The binder in this study, a nanobody, covered a patch of peptidase inhibitor I78 from Erythrobacteraceae made of short strands and the loops around them. This surface offered aromatic side chains, a pair of prolines, a few charged residues and exposed backbone groups able to form hydrogen bonds. All the structures and changes in binding described here were predicted, and none was measured.

Target sequence: MASTAGNGADRAEAVPPPSNAMVCDAAPAQSFAGRGADQAVGDAILKASGARSLRWGPPNSAWTMDYREDRVNVRYDAQMIITDITCG

Starting nanobody: QVQLVETGGGSVQAGDSLTLSCAASERISSLLSIGWYRQVPGKEREPVAALVIFFNEANYADSVEGRFTISRDNAKNTMYLRMSSLKPEDTAVYYCAADRKDYYGELYDYWGQGTQVTVSS

The predicted pose of the binder on its target:
């Protein structure tokens, strides 16, 4: 979407609206896959995804079947390497 | 082999509280995760709550969030599930379960015997 000059002289270029709903988007966080799982990387993933909360998934754990649009899920393997970053 | 022993089950009325305990035969801090599952006869066992040990993070099923709290006491080597505002649909056999990595990196899961929780209207 290209925003043209309406009455928004300060109108930003076609930018996404601010995420006041904190809806998770996993795409911006995918570069963190393959990194070591730790709190600092988790904080970065949370920020990059825009989610309200982050849920860690150790290799053998089952997440519930619930879905939350404001949560980013980060699974890691037995070597503490991040393997999957998804929303839900 | 990790041994897990559940206690604290029983019969209560809707709205009551009950706390389950899970005593582990090895340090909880050495596990990958430890948590609670429940099963109603004829249905699949479902996760209720879990602790992700490395991150000290608790996760809950939607149906129990806000009502149940998982916690641990490392000195007693025991995990707890405090259940409040109990509903008849919480009636189930509750199992303690844990995941562990051995010396060679192989993953194992361990289960307790189960403890019955019955919530009457």
């Amino acid at each position: 979407m290209a925003s043209t000059a309406g009455n928004g002289a300060d109108r930003a270029e076609a930018v996404p609206p601010p995420s006041n709903a904190m809806v998770c988007d996993a795409a911006p966080a995918q570069s963190f896959a393959g990194r070591g799982a730790d709190q600092a990387v988790g904080d970065a993933i949370l920020k990059a995804s825009g989610a309200r909360s982050l849920r860690w998934g150790p290799p053998n754990s089952a997440w519930t079947m619930d879905y939350r649009e404001d949560r980013v899920n980060v699974r890691y393997d037995a070597q503490m390497i991040i393997t999957d970053i998804t929303c839900g | 082999q990790v041994q897990l022993v559940e206690t604290g089950g029983g019969s209560v009325q809707a709205g009551d509280s009950l706390t389950l305990s899970c005593a582990a035969s090895e340090r909880i801090s050495s596990l990958l995760s430890i948590g609670w599952y429940r099963q109603v006869p004829g249905k699949e066992r479902e996760p209720v709550a879990a602790l992700v040990i490395f991150f000290n993070e608790a996760n809950y099923a939607d149906s129990v969030e806000g009502r149940f709290t998982i916690s641990r006491d490392n000195a007693k080597n025991t995990m707890y599930l405090r259940m409040s505002s109990l509903k008849p649909e919480d009636t189930a056999v509750y199992y303690c379960a844990a995941d562990r990595k051995d010396y060679y990196g192989e993953l194992y899961d361990y289960w307790g015997q189960g403890t019955q929780v019955t919530v009457s209207s």

Residues are numbered sequentially along each chain, with no antibody numbering scheme. In the starting model, the nanobody's CDR2 loop lay against the target's Arg55, Trp56 and neighbouring residues, while CDR1 and CDR3 met the target's Pro59 and CDR3 also reached Asn60 and Ala78. Every mutation was made in the binder, and each mutant was built on and compared with the running best, initially the starting nanobody.

## Mutant 1: Leu32→Phe and Gly105→Asn

Leu32, in CDR1, rested against the target's Pro59, while Gly105, in CDR3, only grazed the target's Ala78. The first mutant combined Leu32→Phe with Gly105→Asn. The predictions suggested that this variant may well bind far less tightly than the running best.

It could not be placed reliably on the target, and both mutations were dropped. Phenylalanine may have been too bulky, or CDR3 may have needed the backbone freedom of glycine, but the two effects could not be separated.

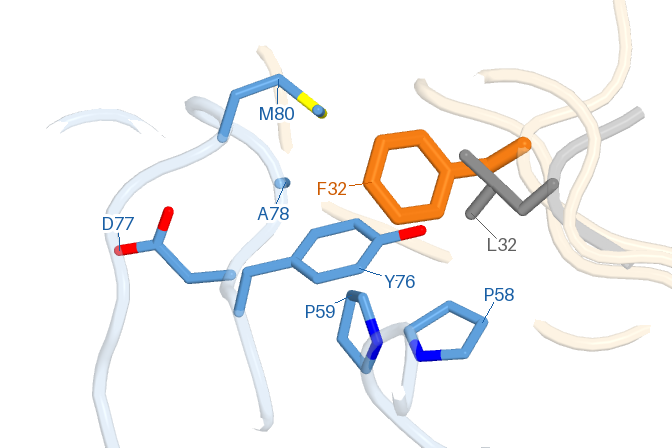
Leu32→Phe near the target's Pro58, Pro59 and Ala78, with the old side chain in gray, the new one in orange and target residues in blue. Each close-up shows one of several predicted models, with close polar atoms joined by dashes; the text counts only contacts that most of the models share.

## Mutant 2: Lys101→Trp

Lys101, in CDR3, lay against the target's Ala78 and formed a hydrogen bond to its backbone. With Lys101→Trp, predicted binding went sharply down against the running best.

No dependable model of the complex emerged. Lysine carries a hydrogen-bond donor at the end of a flexible chain, and a rigid indole ring probably could not reproduce that reach. Lys101 stayed.

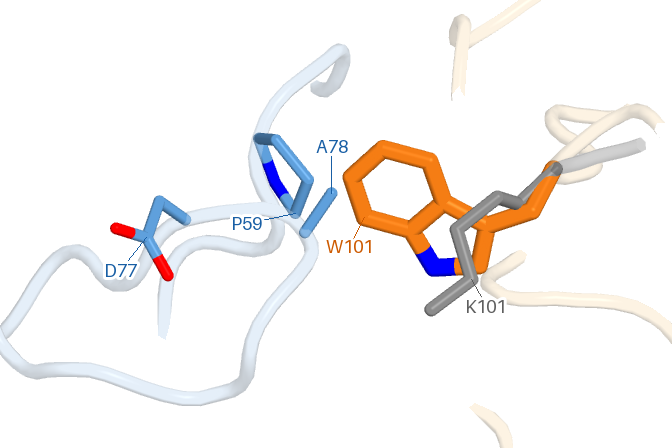
Lys101→Trp beside the target's Pro59, Asp77 and Ala78.

## Mutant 3: Leu32→Ile

Leu32→Ile exchanged the CDR1 residue touching the target's Pro59 for an isomer that branches closer to the backbone. Here the mutation raised predicted binding, and the mutant became the running best.

Ile32 sat against the target's Pro58 instead. Proline rings offer a nonpolar surface to aliphatic side chains, and since size and hydrophobicity hardly changed, a better match of shape was the likely cause. In this model the binder's Phe55 also reached the target's Met80, and its Leu107 reached Asn60 and Ala78.

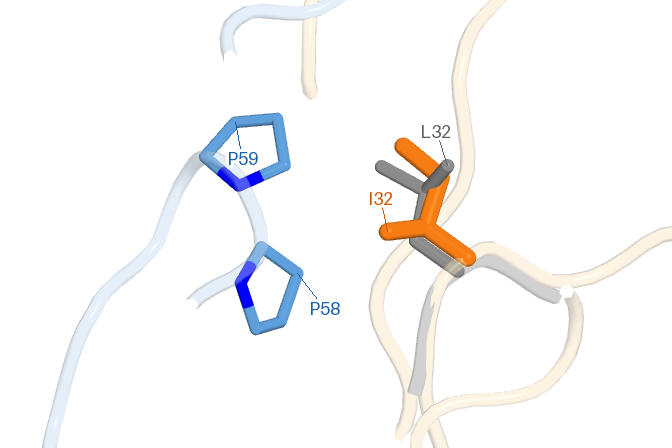
Leu32→Ile beside the target's Pro58 and Pro59.

## Mutant 4: Lys101→Glu

Lys101→Glu reversed the charge of the CDR3 residue that touched the target's Ala78 and bonded to its backbone. Taken alone, this variant was predicted to bind less tightly than the running best.

Glu101 made only marginal contact with Ala78, and the hydrogen bond was gone. Elsewhere, the binder's Phe55 lost touch with the target's Met80. A carboxylate cannot donate a hydrogen bond to a backbone carbonyl as lysine can, which plausibly loosened this side of the interface. The mutation was not kept.

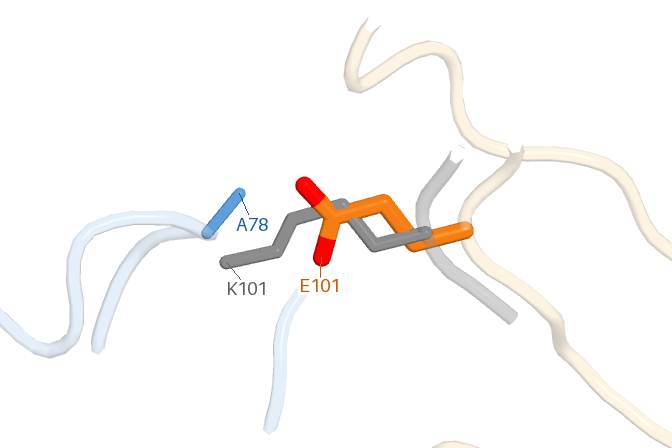
Lys101→Glu next to the target's Ala78.

## Mutant 5: Leu107→Glu

Leu107, in CDR3, lay across the target's Pro59, Asn60 and Ala78. Leu107→Glu sent computed binding far below that of the running best.

The mutant had no reliable position on the target. None of these three target residues carries a positive charge, so glutamate would probably have given up favourable contact with water and found little in return. Leucine remained.

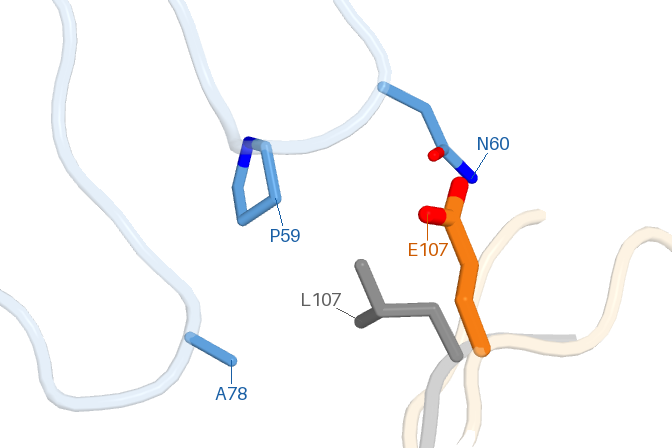
Leu107→Glu with the target's Pro59, Asn60 and Ala78.

## Mutant 6: Phe55→Tyr

The binder's Phe55, in CDR2, nestled among the target's Ala37, Asp38, Trp56, Tyr76 and Met80. Phe55→Tyr added a single hydroxyl to its ring. Here the mutation greatly lowered predicted binding and was discarded.

The complex could no longer be modelled with confidence. A ring enclosed by so many neighbours may have had no room at its tip, and a buried hydroxyl is costly unless it finds a partner. A substitution that looks conservative in sequence can be disruptive at a snug site.

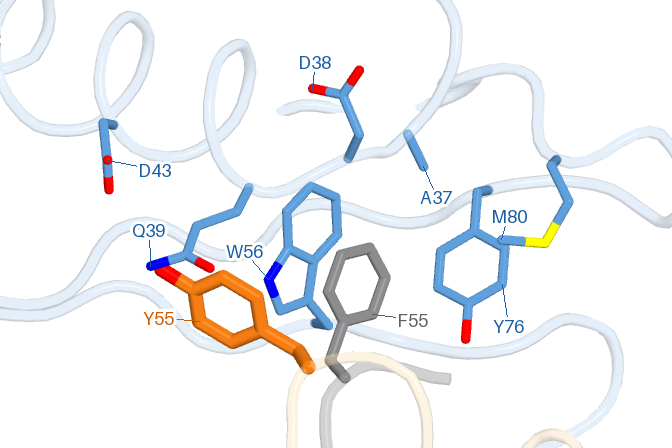
Phe55→Tyr among target residues including Ala37, Asp38, Trp56, Tyr76 and Met80.

## Mutant 7: Leu107→Gly

Leu107→Gly removed the CDR3 side chain that covered the target's Pro59, Asn60 and Ala78. On its own, this variant was expected to bind much less tightly than the running best, so it was set aside.

No trustworthy binding arrangement was found. Glycine brings no charge, so its result together with that of glutamate suggested that leucine's nonpolar bulk was itself valuable. Glycine may also have made the loop floppier.

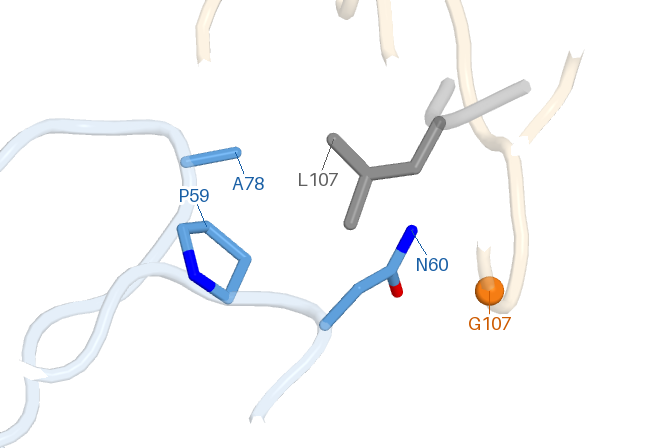
Leu107→Gly facing the target's Pro59, Asn60 and Ala78.

## Mutant 8: Asn59→Val

The binder's Asn59, in CDR2, leaned on the target's Arg55. For Asn59→Val, the prediction put binding steeply down relative to the running best.

The modelling did not settle on a credible complex. Valine is short, branched and unable to form side-chain hydrogen bonds, which may have suited it poorly to a spot beside an arginine and exposed strand backbone. It was not carried forward.

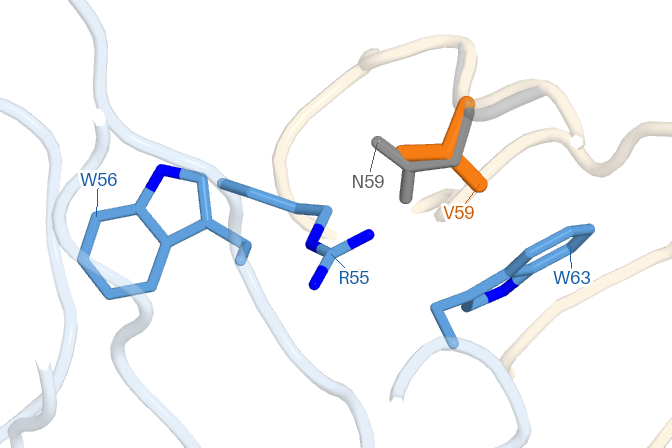
Asn59→Val near the target's Arg55, Trp56 and Trp63.

## Mutant 9: Phe55→Pro and Tyr104→Trp

Phe55→Pro replaced the CDR2 ring held among the target's Ala37, Asp38, Trp56, Tyr76 and Met80. It came with Tyr104→Trp, at a CDR3 position that had no lasting contact with the target. Together they cut predicted binding severely, and neither was retained.

The mutant's placement was uncertain. Proline would both remove the aromatic ring and constrain the CDR2 backbone, making it the more obvious suspect, although a contribution from Trp104 could not be excluded.

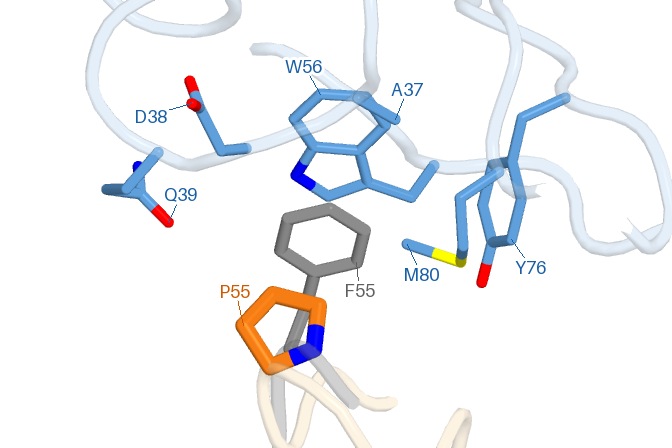
Phe55→Pro among target residues including Ala37, Asp38, Trp56, Tyr76 and Met80.

## Mutant 10: Asn59→Gln

Asn59→Gln lengthened the CDR2 side chain resting on the target's Arg55 by one methylene group and kept its amide. Taken alone, this variant was predicted to bind far more tightly than the running best, and it took over that role.

Gln59 preserved the contact with Arg55 and added a hydrogen bond to the backbone of the target's Trp56. The extra length apparently brought the amide within reach of a partner that asparagine had missed. This also fitted the result with valine, which had neither the reach nor the polar group.

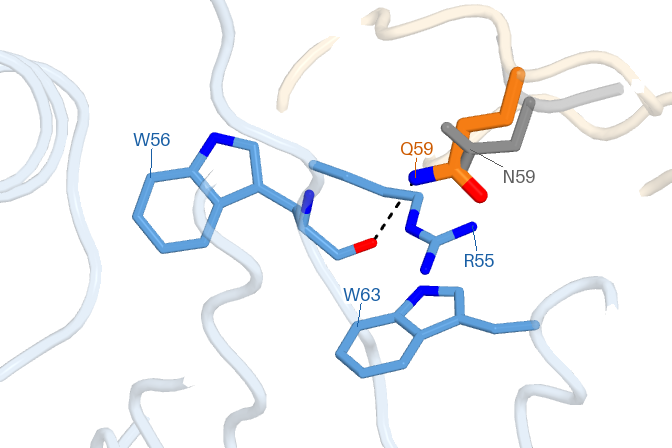
Asn59→Gln alongside the target's Arg55, Trp56 and Trp63.

## Mutant 11: Ser33→Gly

Ser33, in CDR1, just brushed the target's Pro58. With Ser33→Gly, modelled binding fell well below that of the running best, and serine was kept.

Gly33 made no consistent contact with the target. So small a lost contact hardly explained so large a drop. One possibility was that glycine loosened CDR1, including the neighbouring Ile32.

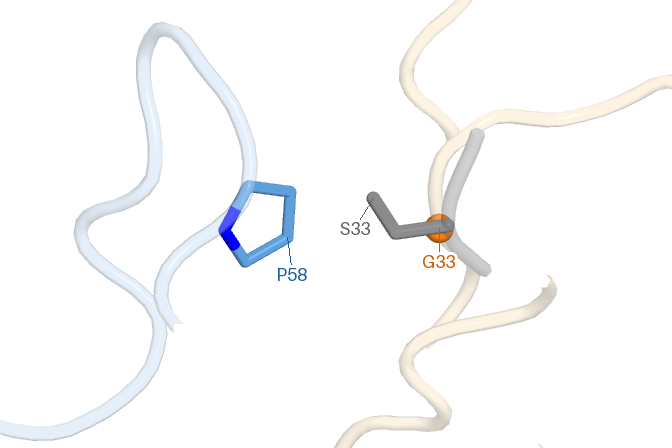
Ser33→Gly near the target's Pro58.

## Mutant 12: Leu107→Glu

Leu107→Glu was tried again, now in a binder carrying Gln59, with the leucine still touching the target's Pro59, Asn60 and Ala78. Here the mutation lowered predicted binding by a wide margin and was dropped.

Once more there was no convincing model of the complex. The added hydrogen bond in CDR2 apparently could not make up for trading a nonpolar contact for a charge in CDR3.

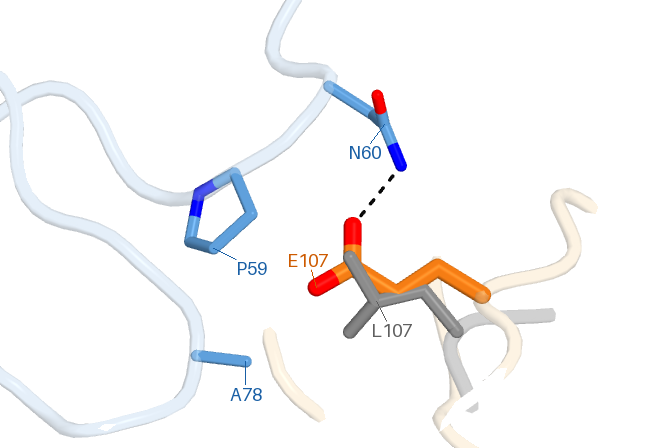
Leu107→Glu beside the target's Pro59, Asn60 and Ala78.

## Mutant 13: Phe54→Val and Phe55→Leu

In CDR2, Phe54 touched the target's Met80, which Phe55 also contacted along with Ala37, Asp38, Trp56 and Tyr76. Phe54→Val and Phe55→Leu made both residues smaller and aliphatic. By the computed comparison, this variant may well bind far less tightly than the running best.

It could not be positioned with any certainty, and both phenylalanines stayed. Hydrophobicity alone seemed insufficient, perhaps because flat rings fit better against methionine and the target's aromatics. How much each mutation contributed was unknown.

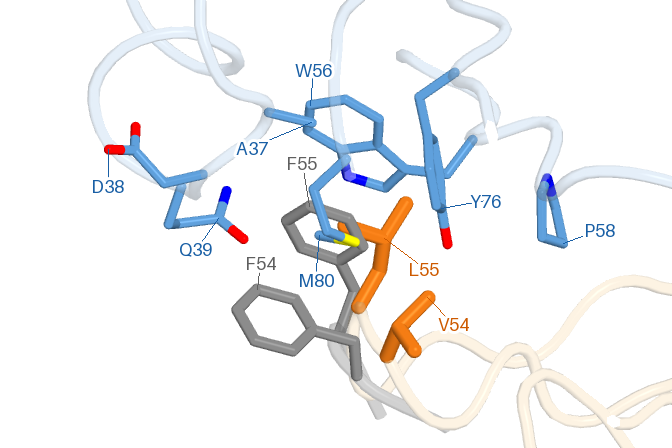
Phe54→Val and Phe55→Leu near target residues including Trp56, Pro58, Tyr76 and Met80.

## Mutant 14: Phe54→Tyr and Lys101→Trp

Phe54→Tyr altered the CDR2 ring on the target's Met80, while Lys101→Trp replaced the CDR3 residue bonded to the backbone of the target's Ala78. For the pair, predicted binding was heavily down against the running best.

Tyr54 still touched Met80, and Trp101 lay against the target's Pro59 and Ala78 without the hydrogen bond. Tryptophan at this position had already fared badly alone in an earlier background, so it could have accounted for the loss, leaving the effect of Tyr54 unresolved. Neither was kept.

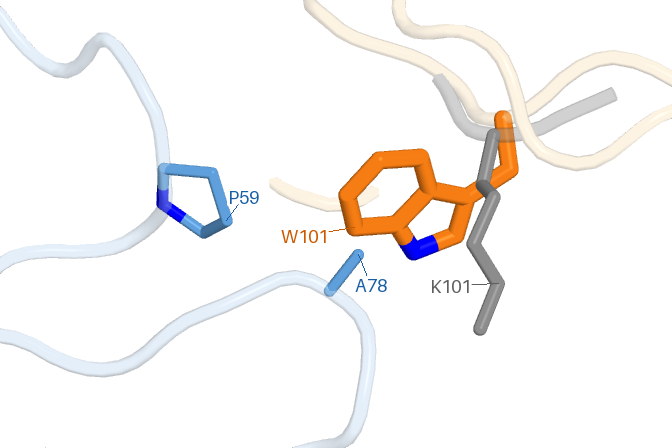
Lys101→Trp with the target's Pro59 and Ala78.

## Mutant 15: Lys101→Phe

Lys101→Phe put a smaller aromatic ring in place of the lysine that touched and bonded to the target's Ala78. Here the mutation reduced predicted binding, and the running best stood.

Phe101 contacted the target's Pro59 and Ala78 but formed no hydrogen bond. Glutamate, tryptophan and phenylalanine had now all done worse than lysine. The simplest inference was that the bond to the Ala78 backbone, perhaps helped by the positive charge, was worth more than extra nonpolar contact.

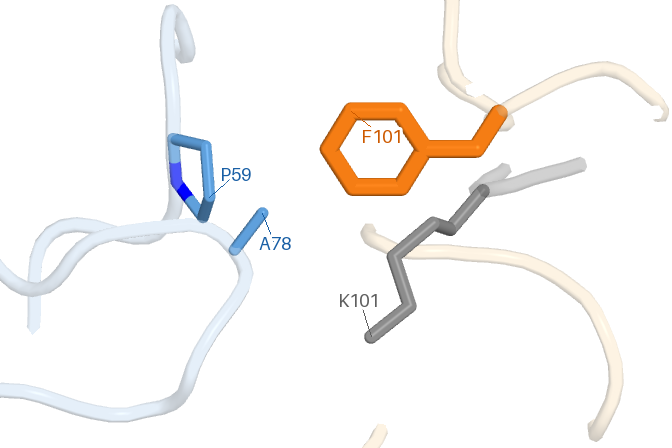
Lys101→Phe against the target's Pro59 and Ala78.

## Mutant 16: Glu57→Gln and Asp109→Asn

Glu57, in CDR2, lay against the target's Trp56 and formed a hydrogen bond to its backbone, whereas Asp109, in CDR3, had no persistent target contact. Glu57→Gln and Asp109→Asn turned both acids into amides. The predictions indicated that this variant may well bind more tightly than the running best, and both mutations were carried forward.

Gln57 bonded to the backbone of the target's Leu54 as well as Trp56, while Asn109 stayed clear of the target. An amide can both donate and accept hydrogen bonds, which suits an exposed strand edge. That was a plausible source of the gain, but neither mutation was tested alone, and removing two negative charges may also have mattered.

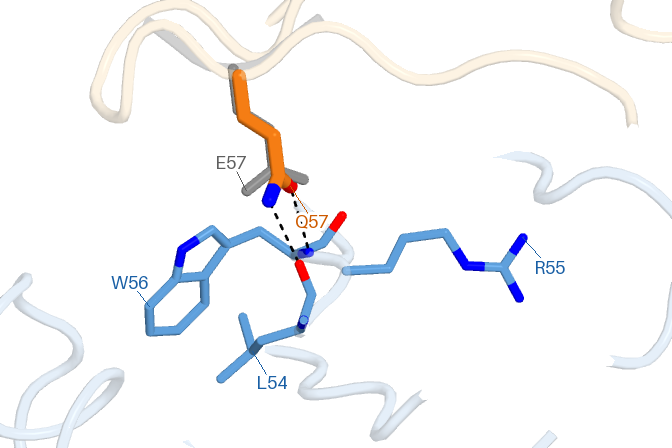
Glu57→Gln along the target's Leu54, Arg55 and Trp56.

## Mutant 17: Val52→Tyr

Val52, in CDR2, sat against the target's Pro58. With Val52→Tyr, expected binding dropped far below that of the running best.

The models gave no firm placement for this mutant. Tyrosine probably needed more room than existed beside the proline and pushed the surfaces apart. Valine was retained.

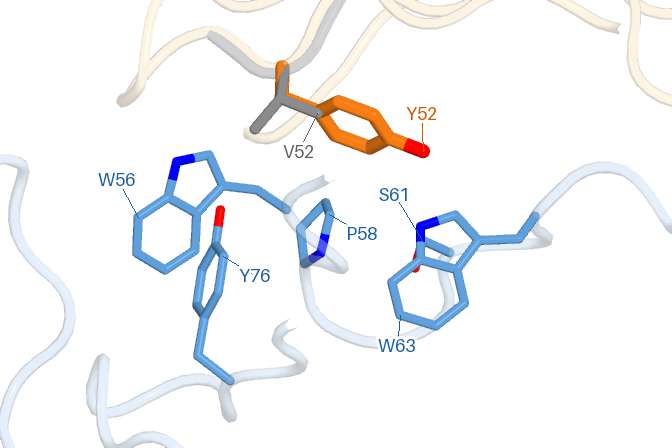
Val52→Tyr near target residues including Trp56, Pro58 and Trp63.

## What the target favoured

The best design overall was mutant 16, which carried Leu32→Ile, Glu57→Gln, Asn59→Gln and Asp109→Asn. It was predicted to bind far better than the starting nanobody, and its interface was modelled with confidence.

Final nanobody: QVQLVETGGGSVQAGDSLTLSCAASERISSLISIGWYRQVPGKEREPVAALVIFFNQAQYADSVEGRFTISRDNAKNTMYLRMSSLKPEDTAVYYCAADRKDYYGELYNYWGQGTQVTVSS

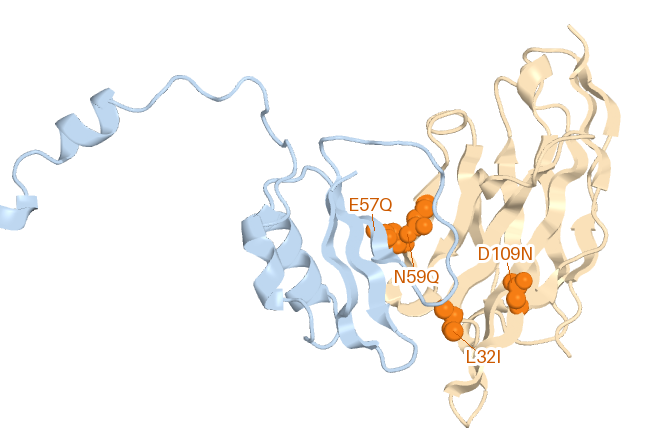
The whole final complex, with the target in pale blue, the binder in pale orange and the side chains that differ from the start as orange spheres.

The predictions favoured a binder that combined closely fitted nonpolar contacts with hydrogen bonds to the target's backbone. Phe55 sat among the target's Ala37, Asp38, Trp56, Tyr76 and Met80, with Phe54 also on Met80. The target's prolines suited modest aliphatic side chains, with Ile32 and Val52 on Pro58 and Leu107 on Pro59. Gln57 and Gln59 supplied amides long enough to reach the strand from Leu54 to Trp56, and Lys101 supplied a flexible donor for the Ala78 backbone.

The binder's framework added contacts that no mutant tested. Pro47 and Ala61 rested on the target's Thr64, and Asp62 and Glu65 formed salt bridges with its Arg68, although Asp62 also lay close to the like-charged Asp66 of the target.

The predictions argued against a bulky ring at binder position 52, a hydroxyl on the ring at 55, valine at 59, an acid or aromatic at 101, an acid at 107, and glycine at 33 or 107. They favoured small adjustments of shape, reach and hydrogen bonding that left the existing nonpolar core in place.